# Nanobody design against a UPF0033 domain protein

The target was a UPF0033 domain-containing protein from Pasteurellaceae, and the sequence used may represent just one domain. Its binding site combined an N-terminal strand, the following loop and one face of a helix.

Target: MEYQLDLTAYRCPLPLLMIKKALATLAKGDVLWVTLAAHSSVEDIRLLCDELGYEFQSKQPVNQTDKRLVFAIFLQ

Starting nanobody (VHH): EVQLVESGGGLVQAGGSLRLSCAASGSISSTNSMGWYRQAPGKQRVVVASILGDGGTLYSNSVKGRFTISRDNAKNTVYLQMNSLKPEDTAVYYCWLGENGKPAYWGQGTQVTVSS

The two are predicted to dock like this:
């Protein structure tokens, strides 16, 4: 199934910790969509996905004025 | 030991609303995640919504915009406000509480039935 996690109210390091907790509740084949505040760093999240063997896919904003970051994590 | 007691389930017509409650007792921290799974007849138990320890709310795409999860830490209670209910929401809803990053405790379940 696909899931949404809105972390736009949180700053480093909290998004990484919350993503770890969310992934622990989900199953193989699920997709976790994450939204972060503008100017957030995703590098630690990408490294976590690499370590777990999960696919990380970033999305471009649909609206040029929307600076929020959106990405998907595919659980393996 | 932690005990979870769900309440608020029942029969409702499509488009209606229900509010589920799950009261936890025992040794509990606000850093424990809490949430709801559901299981429809003949189907696997799936995540509906969660409040993660330290904050953050997770919703399945099937319920986002219709369901709202909330938590009252003073009462150790998590709530699921279910609006715009559909027959597809018919299931047994289970409260859970996480320990060490994984679901560890489960309630007995409460039946939600949505008629057309």
């Amino acid at each position: 199934m696909e899931y949404q996690l809105d972390l736009t109210a949180y700053r480093c390091p909290l998004p990484l910790l919350m993503i770890k907790k969310a992934l622990a509740t989900l199953a193989k084949g699920d997709v976790l969509w994450v939204t972060l505040a503008a100017h957030s760093s995703v590098e630690d999240i990408r490294l976590l996905c690499d370590e777990l063997g999960y696919e990380f896919q970033s999305k471009q904003p649909v609206n040029q004025t929307d600076k929020r970051l959106v990405f998907a994590i595919f659980l393996q | 030991e932690v005990q979870l007691v769900e309440s608020g389930g029942g029969l409702v017509q499509a488009g209606g609303s229900l509010r589920l409650s799950c009261a936890a007792s025992g040794s509990i921290s606000s850093t424990n995640s809490m949430g709801w799974y559901r299981q429809a007849p003949g189907k696997q138990r799936v995540v509906v919504a969660s409040i993660l320890g330290d904050g953050g709310t997770l919703y399945s795409n099937s319920v986002k915009g219709r369901f709202t999860i909330s938590r009252d830490n003073a009462k150790n209670t998590v709530y699921l406000q279910m609006n715009s209910l559909k027959p597809e929401d018919t299931a047994v809803y289970y409260c859970w509480l996480g320990e060490n990053g994984k679901p560890a405790y489960w309630g007995q379940g409460t039946q939600v039935t949505v008629s057309s």

The structures were computed, and binding outcomes were estimated from those predictions without any measurement. Residues are numbered sequentially along each chain, not by an antibody scheme.

In the starting model, the nanobody's CDR2 and neighbouring framework lay along the target strand (Glu2 to Asp6). CDR2 also reached the loop at Tyr10 and the helix at Met18, Lys21 and Ala22, while CDR3 touched the helix at Thr25. Each round mutated the nanobody and was compared with the baseline, the best design up to that point.

## The CDR2 turn and the target helix

Round 1 introduced p.Gly53Glu in CDR2, where the glycine had only grazed target Lys21. Predicted affinity was lower. Glu53 packed against Lys21 and formed a salt bridge with it, and binder Asn61 gained a hydrogen bond to target Glu2, but binder Leu52 lost contact with target Leu5. An exposed charge pair may have been worth too little to offset that loss of hydrophobic packing.

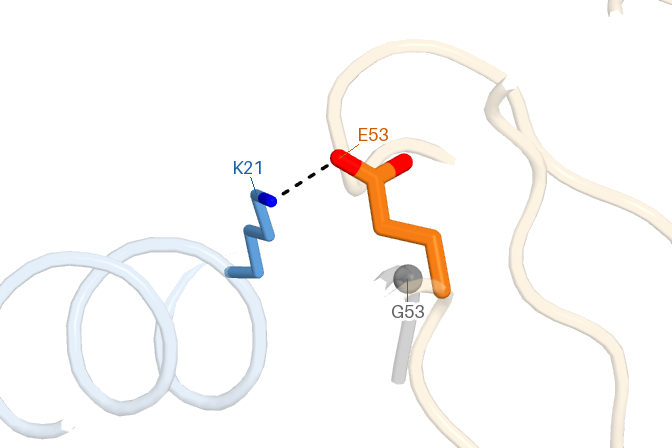
The p.Gly53Glu mutation beside target Lys21, with the old side chain in gray, the new one in orange and target residues in blue. In every panel, a dashed line is a polar contact in that particular model; the text counts only contacts that most of the models share.

Round 2 combined p.Asp54Ser and p.Gly56Leu. Asp54 had formed a salt bridge with target Lys21, and the Gly56 backbone had hydrogen-bonded to target Tyr10. Predicted binding was sharply reduced, and the nanobody could not be placed reliably. Leucine may have crowded the turn, although the two mutations could not be separated.

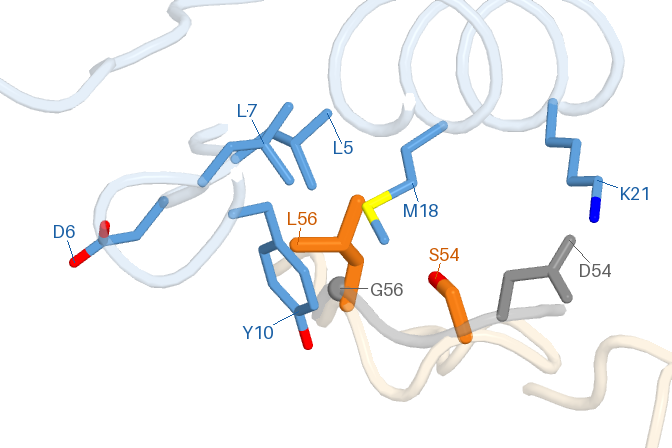
The p.Gly56Leu and p.Asp54Ser mutations, overlaid on the baseline pose near target Leu7, Tyr10, Met18 and Lys21.

Round 3 paired p.Leu52Phe with p.Asp54Gly. Leu52 had rested against target Leu5, Met18, Lys21 and Ala22, while Asp54 supplied the salt bridge to Lys21. The predicted effect was positive, and both mutations entered the baseline. Phe52 packed on Lys21 and Ala22, the Gly54 backbone hydrogen-bonded to Tyr10, and the framework gained contacts with target Thr25 and Gln4. The salt bridge was evidently dispensable in this combination. A more flexible turn and a broad ring against the helix could both have helped.

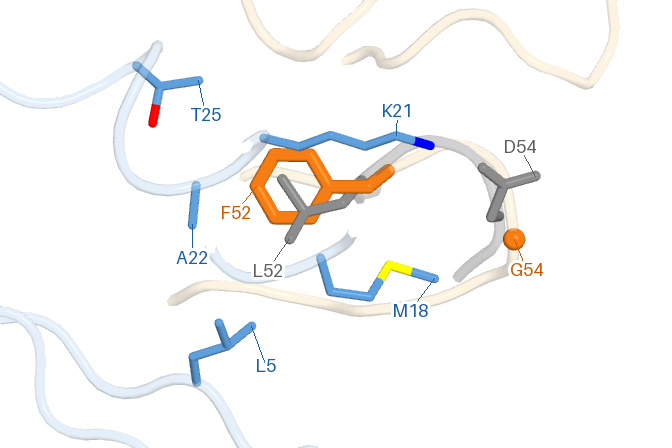
The p.Leu52Phe and p.Asp54Gly mutations with target Leu5, Met18, Lys21, Ala22 and Thr25.

## CDR2 along the target strand and loop

In round 4, p.Gly55Leu was made together with p.Leu58Gly. The Gly55 backbone had bonded to target Tyr10, and Leu58 had sat between strand and helix, against target Tyr3, Leu5 and Ala22. The pair was computed to be strongly unfavorable and gave no dependable binding pose. Emptying that hydrophobic site and stiffening the turn were both plausible causes.

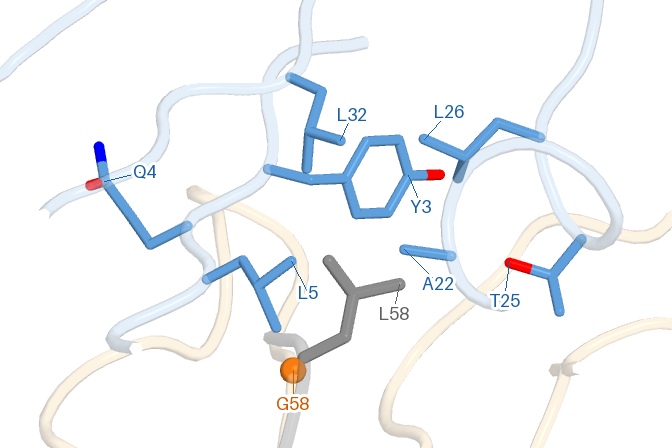
The p.Leu58Gly mutation, overlaid on the baseline pose among target Tyr3, Leu5, Ala22 and Leu26.

Round 5 brought in p.Gly56Arg, p.Leu58Ser and, in CDR3, p.Trp96Met. The original residues had contacted, respectively, target Tyr10, the hydrophobic patch around Leu5, and Thr25. Predicted affinity was far lower, and the model settled on no clear arrangement. Bulk in the turn, a small polar group in the patch and the loss of an aromatic surface might each have contributed.

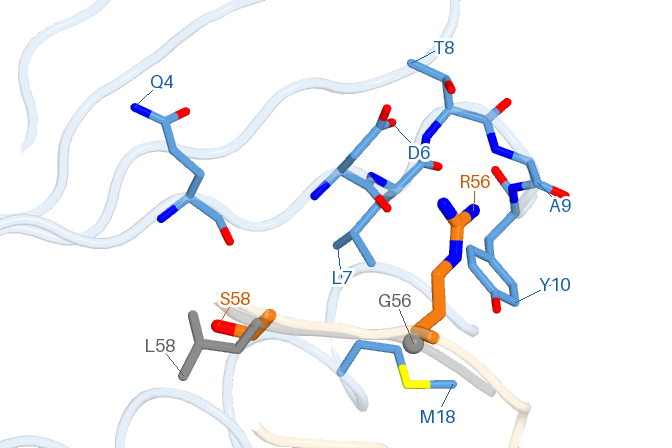
The p.Leu58Ser and p.Gly56Arg mutations, overlaid on the baseline pose near target Gln4, Asp6, Tyr10 and Met18.

Round 6 tested p.Leu58Phe alone, replacing the leucine that lay against target Tyr3, Leu5 and Ala22. The predicted effect was strongly negative. Phe58 reached the same residues, but its surroundings changed. Binder Phe52 traded Ala22 for Leu5 and Met18, and binder Pro103 met Thr25, while Gly53 and Gly54 lost their backbone hydrogen bonds to target Lys21 and Tyr10. The larger ring probably fitted only by displacing the CDR2 turn.

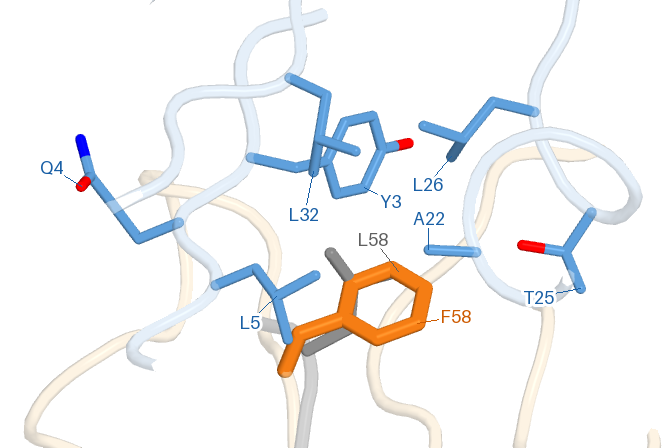
The p.Leu58Phe mutation among target Tyr3, Leu5, Ala22 and Leu26.

The mutations in round 7 were p.Gly55Arg and p.Trp96Leu, at residues that had held target Tyr10 by a backbone hydrogen bond and Thr25 by packing. Predicted binding was reduced. Arg55 lay against target Ala9 and Tyr10, whereas Leu96 made no lasting contact. Binder Phe52 gained packing on Leu5 and Met18 and a backbone bond to Tyr10, but Gly53 and Gly54 lost their hydrogen bonds. Either the rearranged turn or leucine's shorter reach could have been responsible.

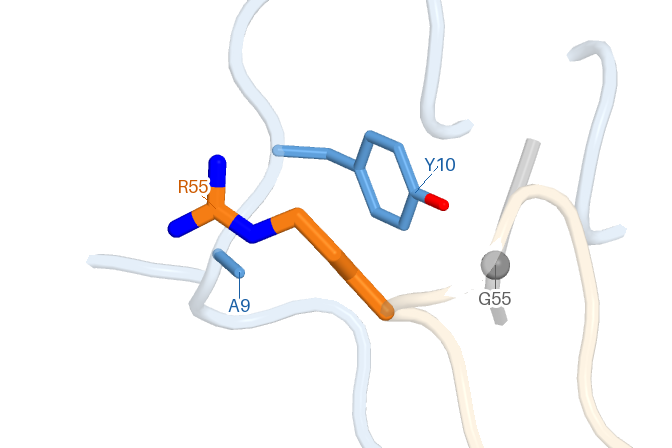
The p.Gly55Arg mutation beside target Ala9 and Tyr10.

Round 8 made the single mutation p.Leu58His, again at the contact with target Tyr3, Leu5 and Ala22. It was computed to be highly unfavorable, leaving the pose uncertain. Histidine is flat and polar, and this site appeared to need both the shape and the hydrophobicity of leucine.

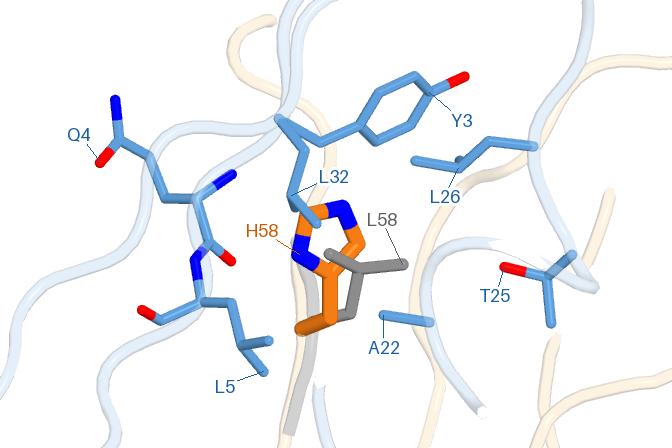
The p.Leu58His mutation, overlaid on the baseline pose among target Tyr3, Leu5, Ala22 and Leu26.

Round 9 joined p.Tyr59Ser to the CDR3 mutation p.Lys102Arg. Tyr59 had paired backbone to backbone with target Gln4, and Lys102 had only brushed target Ala24. Predicted affinity was lower. Both contacts survived, but binder Gly55 lost its hydrogen bond to target Tyr10. The tyrosine side chain may have supported CDR2 indirectly, though this round alone could not show it.

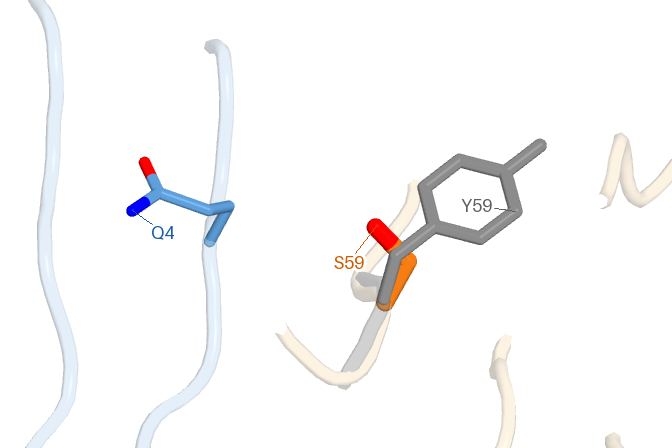
The p.Tyr59Ser mutation opposite target Gln4.

Round 10 comprised p.Gly53Leu, p.Gly56Gln and p.Tyr59Leu, at residues whose backbones had bonded to target Lys21, Tyr10 and Gln4, respectively. Predicted binding was greatly reduced. Leu53 had no stable partner, Leu59 kept the strand pairing, and Gln56 packed on target Leu7, Tyr10 and Met18 while hydrogen-bonding to Tyr10. Binder Leu58 reached Leu26, but Gly55 lost its bond to Tyr10 and Val47 came off Thr25. The new side chains may have made contacts at the cost of a close overall fit.

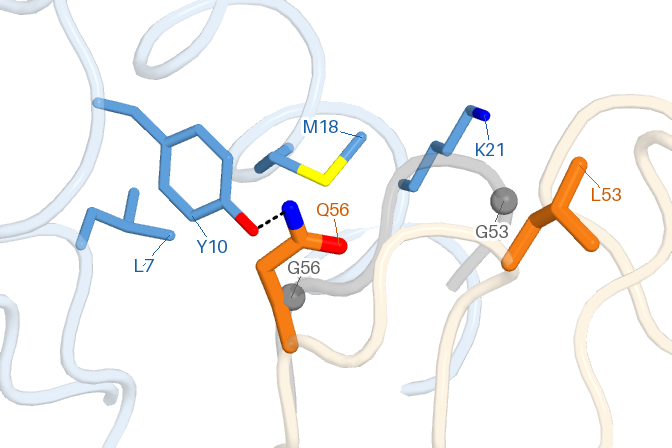
The p.Gly56Gln and p.Gly53Leu mutations with target Leu7, Tyr10, Met18 and Lys21.

In round 11, p.Gly54Leu and p.Tyr59Arg replaced residues with backbone bonds to target Tyr10 and Gln4. The predicted effect was negative. Leu54 packed on target Leu17 and Lys21, and Arg59 preserved the Gln4 pairing. However, binder Gly53 and Gly55 lost their hydrogen bonds, and Leu58 exchanged target Leu5 for Leu26. The added helix contact apparently did not make up for an altered CDR2, which either mutation could have caused.

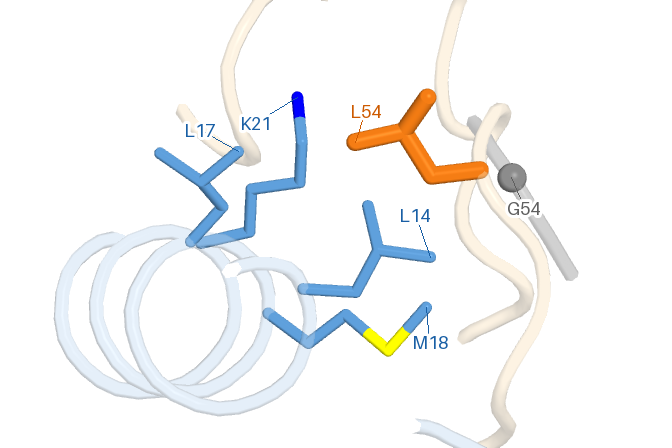
The p.Gly54Leu mutation near target Leu14, Leu17, Met18 and Lys21.

## CDR3 and CDR2 around the helix

Round 12 examined p.Lys102Arg by itself, where the lysine had skimmed target Ala24. Predicted binding was essentially unchanged, and the baseline was kept. Arginine made the same marginal contact, as might be expected from a like-charged swap at the rim. This pointed to p.Tyr59Ser as the likely liability in round 9.

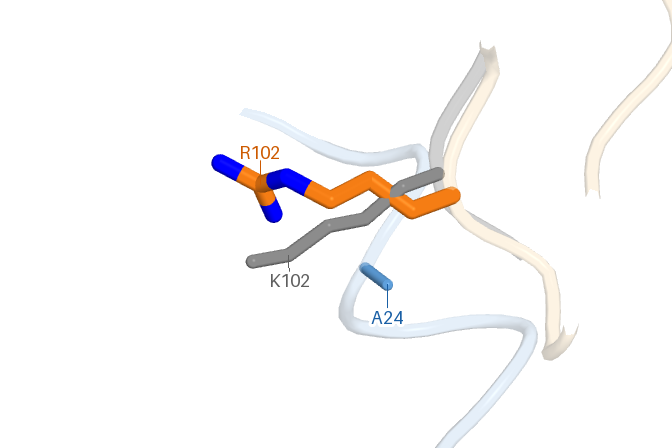
The p.Lys102Arg mutation near target Ala24.

Round 13 combined p.Gly53Phe, p.Asn100Gly and p.Lys102Glu. The Gly53 backbone had bonded to target Lys21, while Asn100 had lightly touched Lys21 and Ala24, and Lys102 only Ala24. Predicted affinity was higher, so all three were carried forward. Phe53 packed on target Leu17, Met18 and Lys21 and took over from Gly54 in bonding to Tyr10. The Gly100 backbone bonded to Lys21, and Glu102 stayed peripheral.

Binder Thr57 also paired backbones with target Asp6 and Phe52 reached Leu5, although Asn61 lost its packing on Gln4. Aromatic cover of the helix, longer strand pairing and a negative charge near a lysine-bearing helix could all have helped, but none was tested alone.

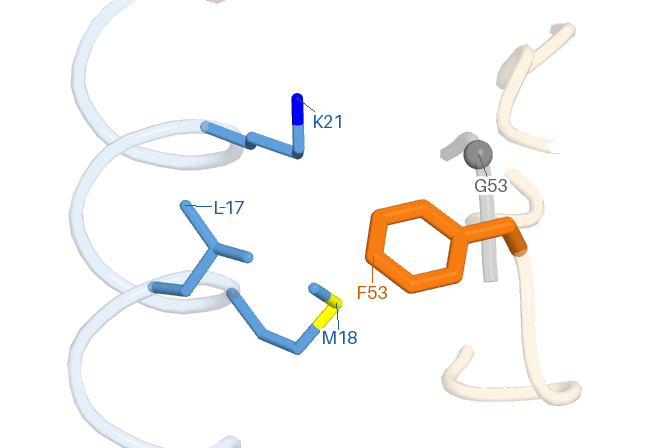
The p.Gly53Phe mutation against target Leu17, Met18 and Lys21.

Round 14 applied p.Gly101Leu to a CDR3 glycine that had scarcely reached target Lys21 and Ala24. Predicted binding was improved, and the variant became the baseline. Leu101 packed on target Lys20 and Lys21 with no other contact changes. Lysine has a long hydrocarbon stem beneath its charge, and leucine probably gained by covering that surface.

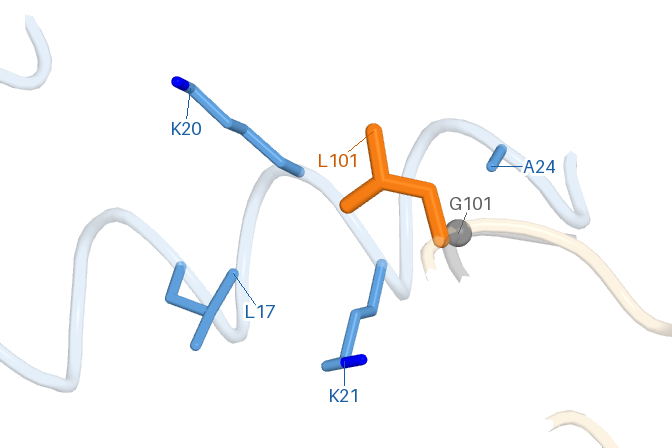
The p.Gly101Leu mutation with target Leu17, Lys20, Lys21 and Ala24.

Round 15 introduced p.Gly56Asn, p.Glu99Ile and p.Glu102Leu. Gly56 had bonded to target Tyr10, while the glutamates had made glancing contact with Lys21 and Ala24, respectively. The set was computed to be very unfavorable, with no trustworthy pose. As in the earlier Gly56 variants, a side chain may have disrupted the turn, but losing negative charge near the target's lysines could also have mattered.

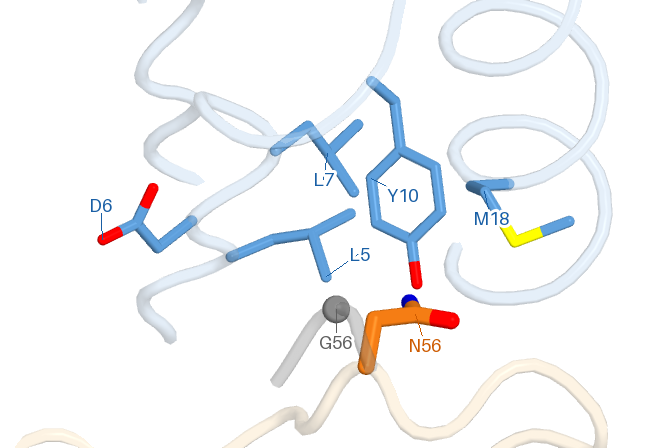
The p.Gly56Asn mutation, overlaid on the baseline pose near target Leu5, Asp6, Leu7, Tyr10 and Met18.

Round 16 tried p.Phe52Tyr, on the ring that packed against target Leu5, Lys21 and Ala22. The predicted effect was about neutral, and Phe52 was retained. Tyr52 kept those contacts and added Met18, but its hydroxyl formed no hydrogen bond to the target, suggesting that the shared ring did the work.

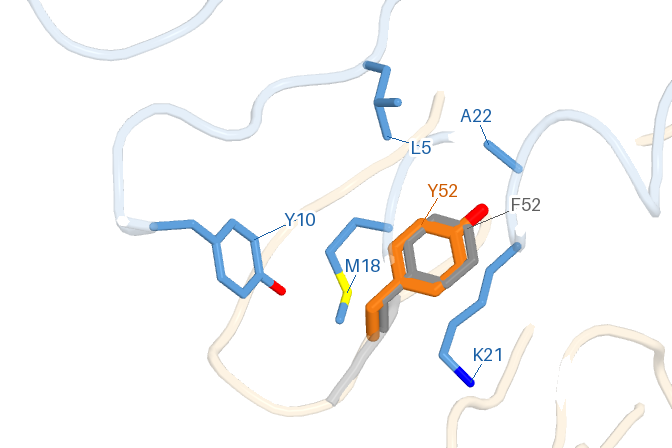
The p.Phe52Tyr mutation with target Leu5, Tyr10, Met18, Lys21 and Ala22.

## The whole interface

The best design came from round 14 and carried p.Leu52Phe, p.Gly53Phe, p.Asp54Gly, p.Asn100Gly, p.Gly101Leu and p.Lys102Glu. Its interface was modelled with confidence, and its predicted affinity was far higher than at the start.

Final nanobody: EVQLVESGGGLVQAGGSLRLSCAASGSISSTNSMGWYRQAPGKQRVVVASIFFGGGTLYSNSVKGRFTISRDNAKNTVYLQMNSLKPEDTAVYYCWLGEGLEPAYWGQGTQVTVSS

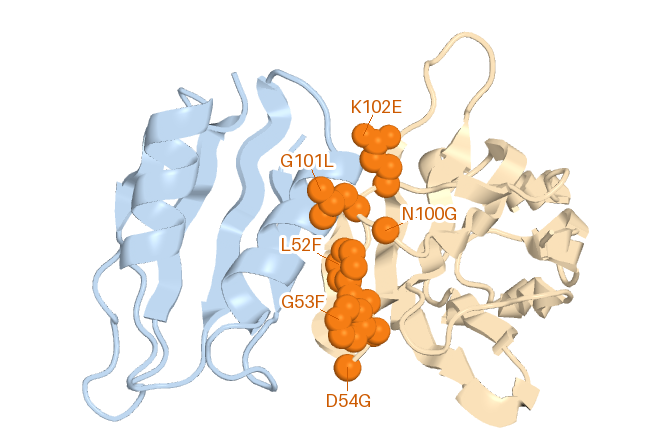
The final complex, with the target in pale blue, the nanobody in pale orange and side chains that differ from the start as orange spheres.

Along the target strand, the predictions favored backbone pairing by binder Thr57, Tyr59 and Asn61 with Asp6, Gln4 and Glu2, supported by framework packing on Met1, Tyr3, Thr25 and Leu26. They favored leucine at binder position 58, against Tyr3 and Leu5, where aromatic or polar rings were costly. Tyr59 also seemed worth keeping, even though its contact ran through the backbone.

At target Tyr10, the models preferred backbone hydrogen bonds from a turn with glycines at binder positions 54 to 56. Every variant that replaced one of these glycines had lower predicted affinity, most severely and consistently at 56, though always alongside other mutations.

On the helix, the predictions favored an aromatic ring at binder position 52, leucine at 101 and Trp96 against Thr25, with Phe53 and Gly100 supported only as part of a combination. Target Lys21 was best met by nonpolar packing and a backbone hydrogen bond. The changes to avoid were chasing a salt bridge to it from position 53, disturbing Leu58 and crowding the glycine turn.